A tryptophan, the only one in the site, sits in a loop beside a helical surface of methionine, valine, isoleucine and phenylalanine side chains with polar and charged neighbours. The site belongs to the target, a putative pre-16S rRNA nuclease from Eubacteriales.

Target sequence: MRAIGLDVGNKRIGIAVSDAMGWTAQPLTVYRRKGEAEDIAALCELIADQQADVLVIGLPKSMDGSLRGQALLTQAFGEKLAAGCGLEPVWWDERMTTNMAHQVLIQADVSRKKRKNVVDKIAAVFILQNYLDYLSMQPQKTK

The starting minibinder, 65 residues long: SRADERLFRKYFGGDREAERLYRALDPSELKFFQLVMRAAAERFPNNPEGAREWLKGILIAIAND

The two are predicted to dock like this:
Amino acid sequence: MRAIGLDVGNKRIGIAVSDAMGWTAQPLTVYRRKGEAEDIAALCELIADQQADVLVIGLPKSMDGSLRGQALLTQAFGEKLAAGCGLEPVWWDERMTTNMAHQVLIQADVSRKKRKNVVDKIAAVFILQNYLDYLSMQPQKTK
Amino acid sequence: SRADERLFRKYFGGDREAERLYRALDPSELKFFQLVMRAAAERFPNNPEGAREWLKGILIAIAND
């Protein structure tokens, strides 16, 4: 199982990919947004090229757990992307991270403009890695 | 800090490529990567080889910006 993780922003989407076993996340690239239809087409092609089975999308919920503004836009975009790729999206609440991982995401927000591209990739790595770690801790039987 | 230097040497002691990339980081990149190393130490306390591989991918991505 190979997974793709997305950090969806207004201008850029950070992208991370897992190994084929779904154990560790690595940075892949940053996609510069051009318009919803073009974005979806490009990302579906990238997801297919990576042979990903799982699409994980970070979802920045408010402190009370509700969805607002940007989170609603991210959810709407992710639903259209997942439908275009033939996948079901996995929504990951970015607030469900460890203290150090959360501090990495906070530091990423205060980075300079020129550094935002690499920071977006690394935010996507932490989103994806946190999901993969969550899966590994679930007491489930595999068929 | 000295703790961050110990973490770097723990994961990358003897890795000349990693040392070159780390040394070339500007101050903001360095601070960011050092925070990422602390996150890795917390996430992989008993798997230093896995932490090193994960961190090296991130270091290369930061350096090749």

Every structure and every effect on binding described here is a computed prediction, not a measurement.

The binder meets the target mainly through its third and fourth helices. Each round makes one change to the template, meaning the best design so far, which at first is the starting sequence. Changes always refer to binder residues.

Round 1. What does I58T do? The binder's Ile58, in the fourth helix, rests against the target's Ile122.

Result: The variant scores below the template and is dropped. It cannot be placed on the target with confidence, so its contacts are unknown. Threonine is smaller and more polar than isoleucine, and probably makes a poorer partner for a hydrophobic side chain.

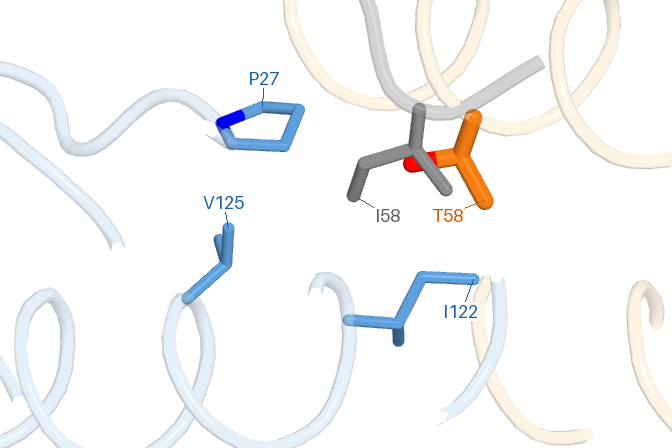
I58T beside the target's Pro27, Ile122 and Val125, with the old side chain in gray, the new one in orange and target residues in blue. Dashes in these pictures mark polar contacts in a single prediction; the description keeps to bonds found in a majority of the models.

Round 2. How does E53I fare? Glu53, also in the binder's fourth helix, only grazes the target's Gln26.

Result: Predicted binding is about the same, and the template stays. Ile53 grazes Gln26 too, while contacts with the target's Thr98, Gln103 and Gln107 are lost elsewhere. A hydrophobic side chain seems to find little to hold here.

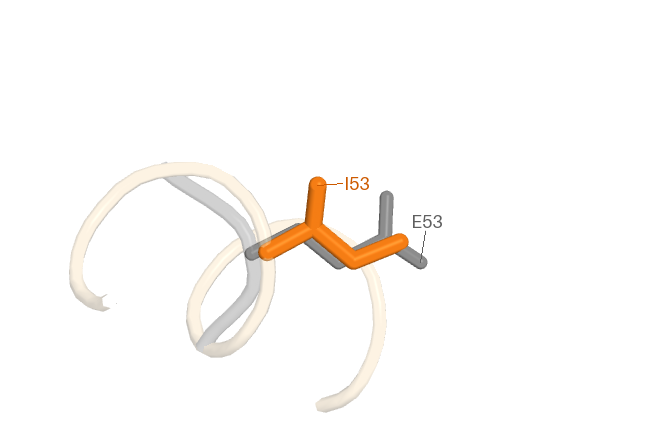
The E53I change, with no target residue near enough to be drawn.

Round 3. What follows from F32Y? In the binder's third helix, Phe32 lies against the target's Val104, Gln107, Ala108 and Ile122.

Result: The change is predicted to impair binding, so Phe32 stays. No reliable model of the complex emerges. Tyrosine adds only a hydroxyl, which suggests that this largely nonpolar patch tolerates extra length or polarity poorly.

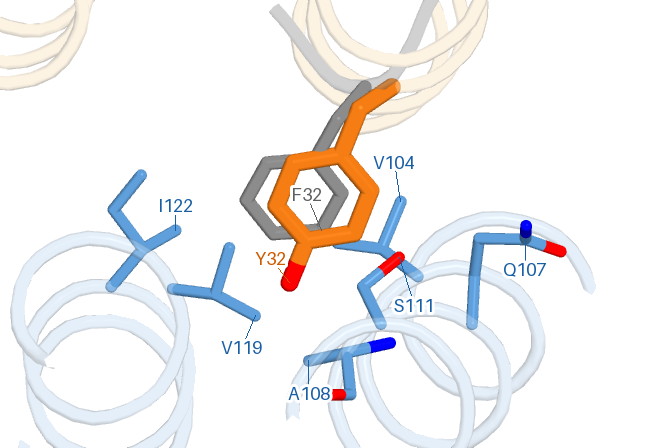
F32Y among target residues including Val104, Gln107, Ala108 and Ile122.

Round 4. What is the effect of G50K? Gly50, in the binder's fourth helix, has no lasting contact with the target.

Result: This variant scores above the template and takes its place. Lys50 lies along the target's Trp23 and Thr24 and forms a hydrogen bond to the Trp23 backbone. Lysine offers both a long carbon chain and a donor at its tip, and the new hold on this loop apparently outweighs a few third-helix contacts lost at the target's Gln103, Val104 and Gln107.

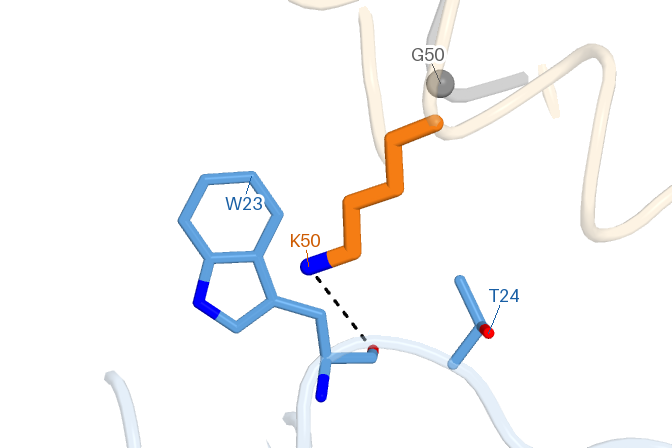
G50K with the target's Trp23 and Thr24.

Round 5. How does D65Q compare? Asp65, the binder's last residue, sits against the target's Val118 and hydrogen-bonds to its backbone.

Result: It scores below the template and is not kept. Gln65 loses the hydrogen bond and only brushes Val118. The longer, neutral side chain may fit less well than a short acid on a stretch of target that carries Lys114 and Arg115.

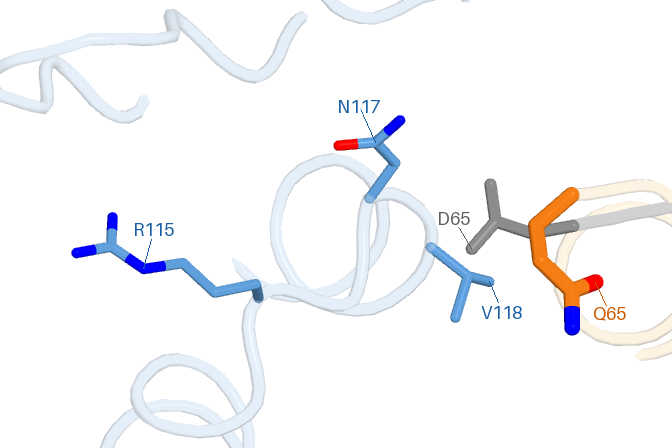
D65Q with the target's Arg115, Asn117 and Val118.

Round 6. What about D65Y? It replaces the same aspartate, with its packing and hydrogen bond at the target's Val118.

Result: Tyrosine is predicted to impair binding, and Asp65 remains. The bound arrangement is too uncertain to read contacts from, though the lost charge and added bulk are plausible causes.

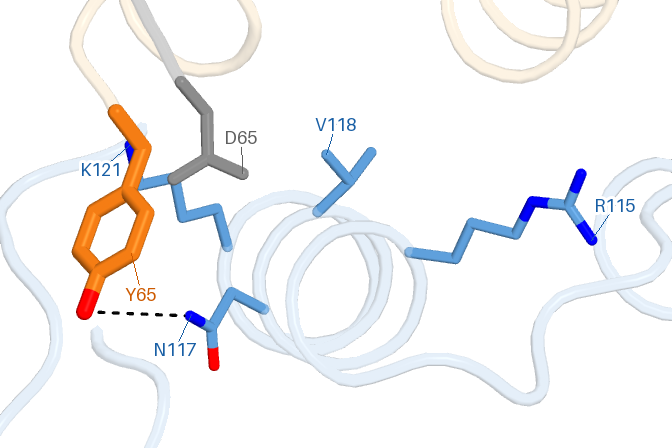
D65Y with the target's Arg115, Asn117, Val118 and Lys121.

Round 7. What happens with G57F? Gly57, in the binder's fourth helix, lightly touches the target's Gln26 and Pro27.

Result: The design scores below the template, which keeps its glycine. Phe57 presses against Gln26, but the binder's Lys50 no longer lies against the target's Trp23. The ring may take up room that the helix needs to approach that loop.

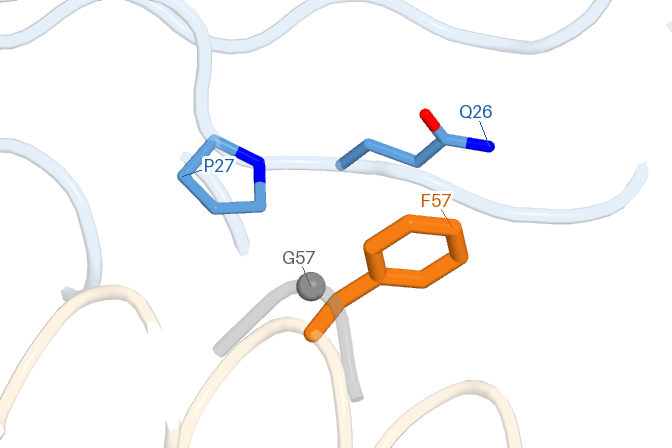
G57F beside the target's Gln26 and Pro27.

Round 8. What does I58K do? In the current template, Ile58 contacts the target's Ile122 and Val125.

Result: The variant scores far below the template and is discarded. It has no dependable placement on the target. Burying a charge against these nonpolar residues would be costly, which could explain why lysine fares even worse than threonine did against its own template.

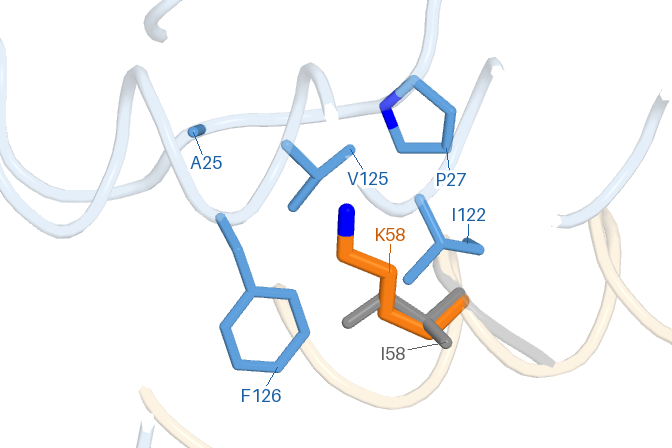
The I58K variant laid onto the earlier design's pose, with the target's Ala25, Pro27, Ile122, Val125 and Phe126.

Round 9. How does F44M fare? Phe44, in the loop between the binder's third and fourth helices, leans on the target's Gln129.

Result: The two designs score about level, and Phe44 is retained. Met44 leans on the same glutamine, so this contact does not appear to need an aromatic ring.

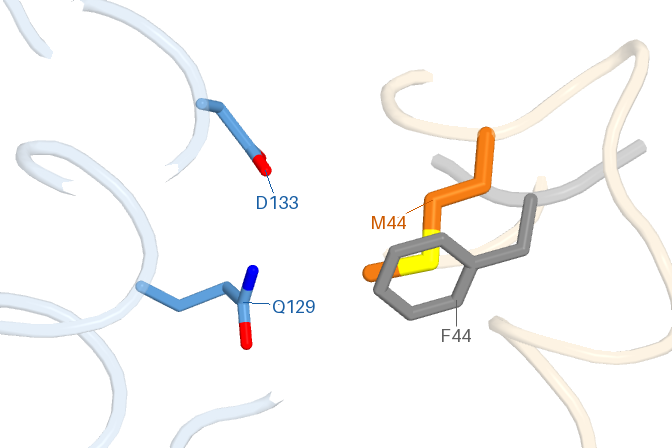
F44M with the target's Gln129 and Asp133.

Round 10. What comes of A39F? Ala39, in the binder's third helix, touches the target's Met100.

Result: Predicted binding hardly moves, and the template stands. Phe39 keeps Met100 and also reaches the target's Ala101 and Phe126, while the binder's Lys31 and Arg43 pick up packing on Gln107 and Asp133, respectively. The contacts do not explain why these additions bring no gain.

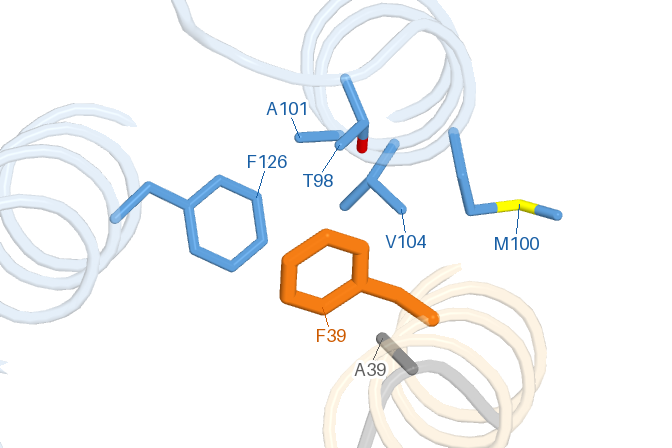
A39F among target residues including Met100, Ala101 and Phe126.

Round 11. What happens with E29G? Glu29, early in the binder's third helix, makes no consistent contact with the target.

Result: The change is predicted to improve binding greatly, and the variant becomes the template. Gly29 itself only skims the target's Arg115, but the binder's Asp65 gains a salt bridge to that arginine, and its Arg43 settles against the target's Gln129. The benefit is probably indirect: removing the glutamate may let Arg115 pair with the end of the binder.

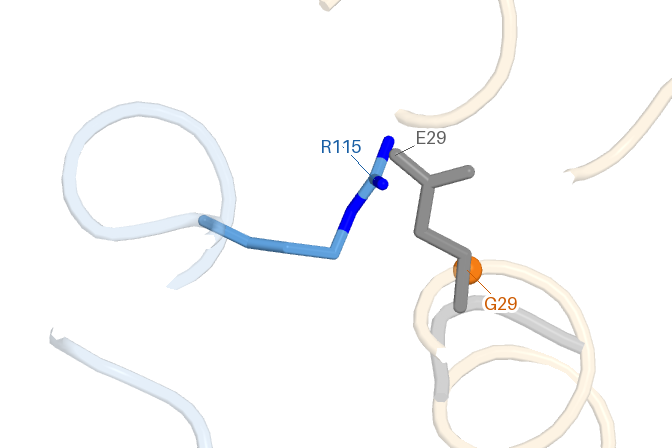
E29G beside the target's Arg115.

Round 12. How does D26E compare? Asp26, in the loop before the binder's third helix, forms a salt bridge with the target's Arg115.

Result: The variant scores below the template and is set aside. Glu26 forms the same salt bridge, so the contacts leave the drop unexplained. Holding a longer, more flexible side chain in place may carry a cost.

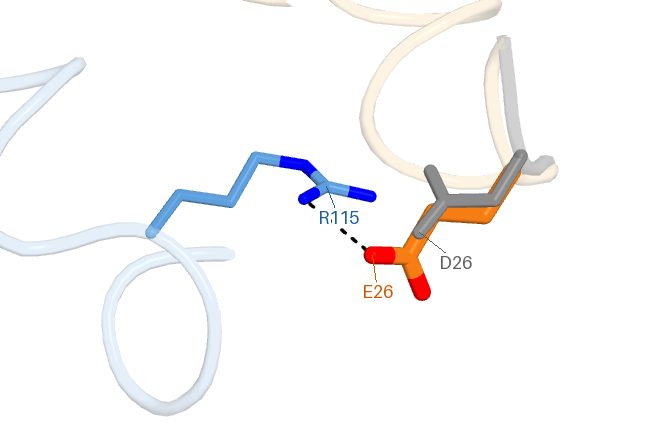
D26E beside the target's Arg115.

Round 13. What follows from F32L? The binder's Phe32 now lies against the target's Val104, Ala108, Val118 and Ile122.

Result: Leucine is predicted to improve binding and is carried forward. Leu32 contacts the target's Gln107, Ala108 and Ile122, and the binder's Ile62 gains packing on Ile122. A smaller nonpolar residue may let both helices seat more snugly, a reading that also fits the setback with tyrosine.

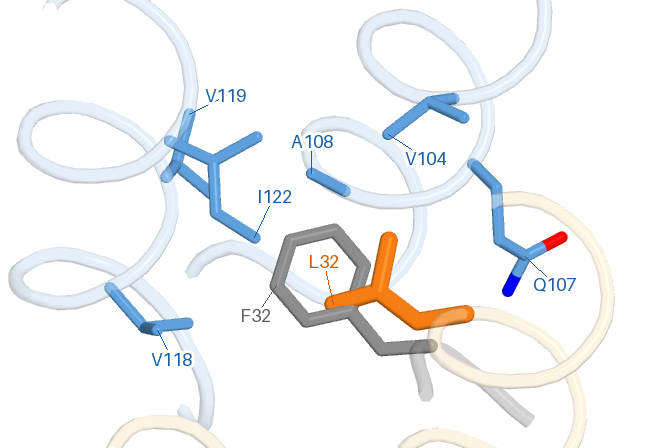
F32L among target residues including Val104, Gln107, Ala108, Val118 and Ile122.

Round 14. What is the effect of D65W? In this template, Asp65 rests on the target's Arg115 and Val118 and hydrogen-bonds to the Val118 backbone.

Result: It scores far below the template, so aspartate stays. Trp65 still rests on Val118 but gives up the hydrogen bond and the contact with Arg115. Glutamine, tyrosine and tryptophan are all larger than aspartate and uncharged, so size, charge or both may matter.

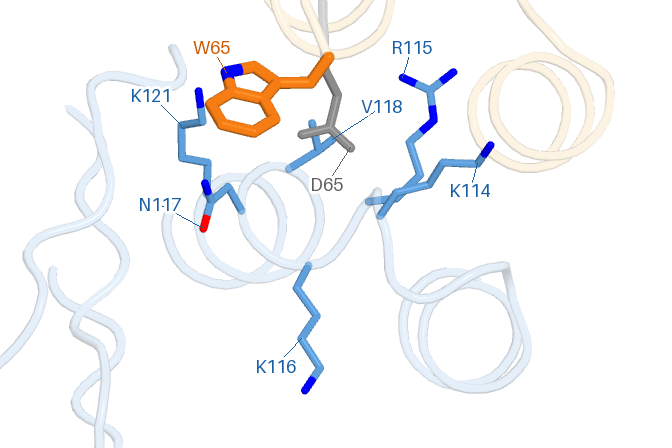
D65W among target residues including Lys114, Arg115, Val118 and Lys121.

Round 15. What does E53Q do? The binder's Glu53 now sits close to the target's Asp19, another negative charge, and its backbone hydrogen-bonds to the target's Gln26.

Result: The variant scores above the template and replaces it. Gln53 keeps the backbone bond, adds hydrogen bonds to the target's Asp19 and Thr24, and lies against Trp23 and Thr24, although the binder's Lys50 loses its bond to the Trp23 backbone. The amide likely turns a repulsion into a polar pairing. Isoleucine also removed the charge, on an earlier template and without benefit, so the new bonds probably matter.

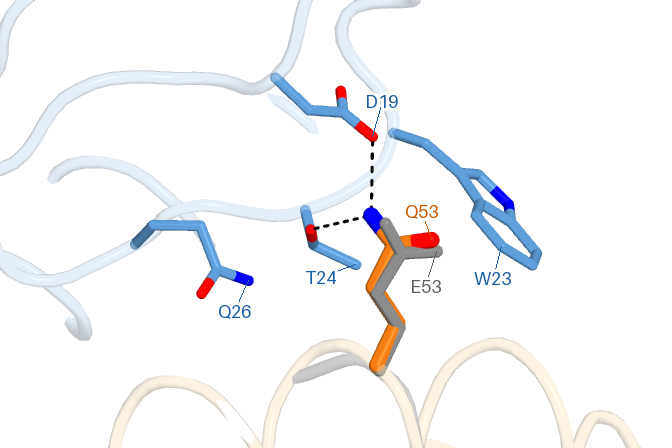
E53Q with the target's Asp19, Trp23, Thr24 and Gln26.

Round 16. How does A39S fare? The binder's Ala39 currently touches the target's Met100 and Phe126.

Result: There is no clear difference in predicted binding, and alanine is kept. Ser39 touches only Met100. With phenylalanine also neutral, the position seems tolerant of both size and mild polarity.

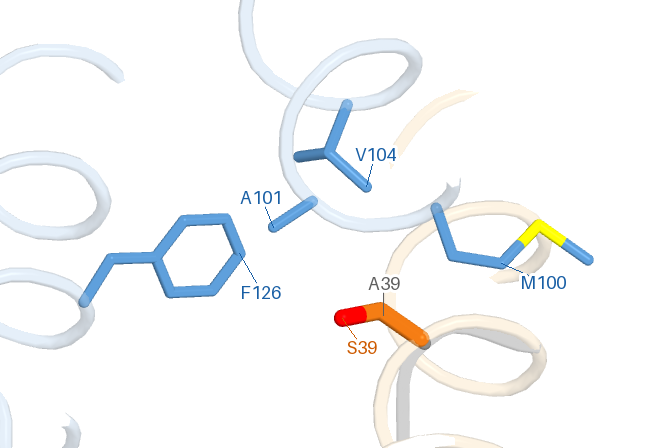
A39S with the target's Met100, Ala101, Val104 and Phe126.

Round 17. What comes of R43F? Arg43, at the end of the binder's third helix, lies against the target's Gln129, hydrogen-bonds to Asn130 and forms a salt bridge with Asp133.

Result: The variant scores about even with the template, which keeps Arg43. Phe43 nestles against the target's Ala101, Phe126, Gln129 and Asn130. Elsewhere, the binder's Val36 trades the target's Val104 for Ile122, and its Lys31 leaves Gln107. The added packing may roughly offset the lost polar bonds.

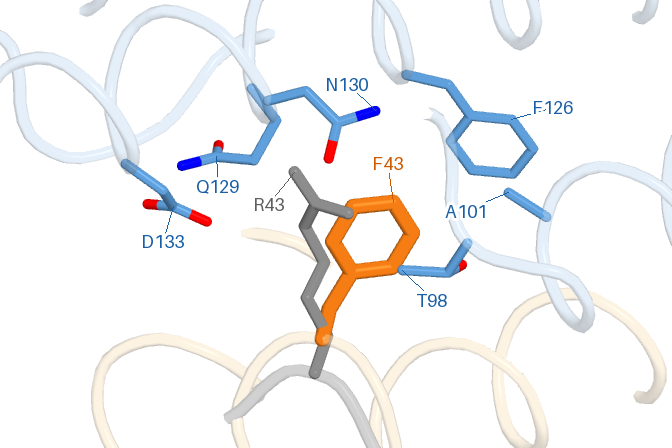
R43F among target residues including Ala101, Phe126, Gln129, Asn130 and Asp133.

The best design overall is the template from round 15. It carries E29G, F32L, G50K and E53Q, scores far above the start, and has a confidently modelled interface.

Final sequence: SRADERLFRKYFGGDREAERLYRALDPSGLKLFQLVMRAAAERFPNNPEKARQWLKGILIAIAND

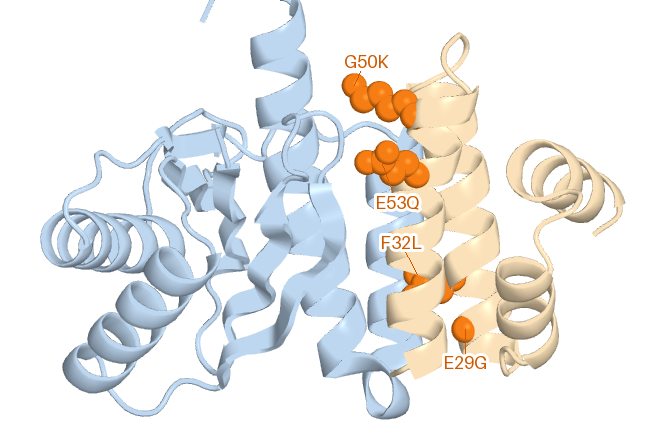
The whole final complex, with the target in pale blue, the binder in pale orange and the side chains that differ from the start as orange spheres.

What does this target want from a binder?

At the centre, the predictions favor medium-sized nonpolar side chains. The binder's Leu32, Ile58 and Ile62 gather around the target's Ile122, with leucine preferred to an aromatic ring at 32 and isoleucine to threonine or lysine at 58. The binder's Leu35 and Val36 cover the target's Val104, and its Trp54 covers Val125 and Phe126, though no round tests those binder positions or Ile62.

At the edges, the predictions favor well-matched polar groups. By the target's Trp23, the binder's Lys50 lies against the tryptophan and forms a salt bridge with the target's Asp133, while a neutral amide at 53 bonds to Asp19 and Thr24. Around the target's Arg115, the preferred arrangement is aspartate at binder positions 26 and 65, with glycine in place of glutamate at 29. Binder positions 39, 43 and 44 accept the alternatives tried with little predicted effect.

The choices the predictions disfavor most are lysine at 58 and tryptophan at 65. They also argue against the other larger, neutral residues tried at 65, threonine at 58, tyrosine at 32, a bulky ring at 57, a longer acid at 26, and a negative charge at 53 facing the target's Asp19.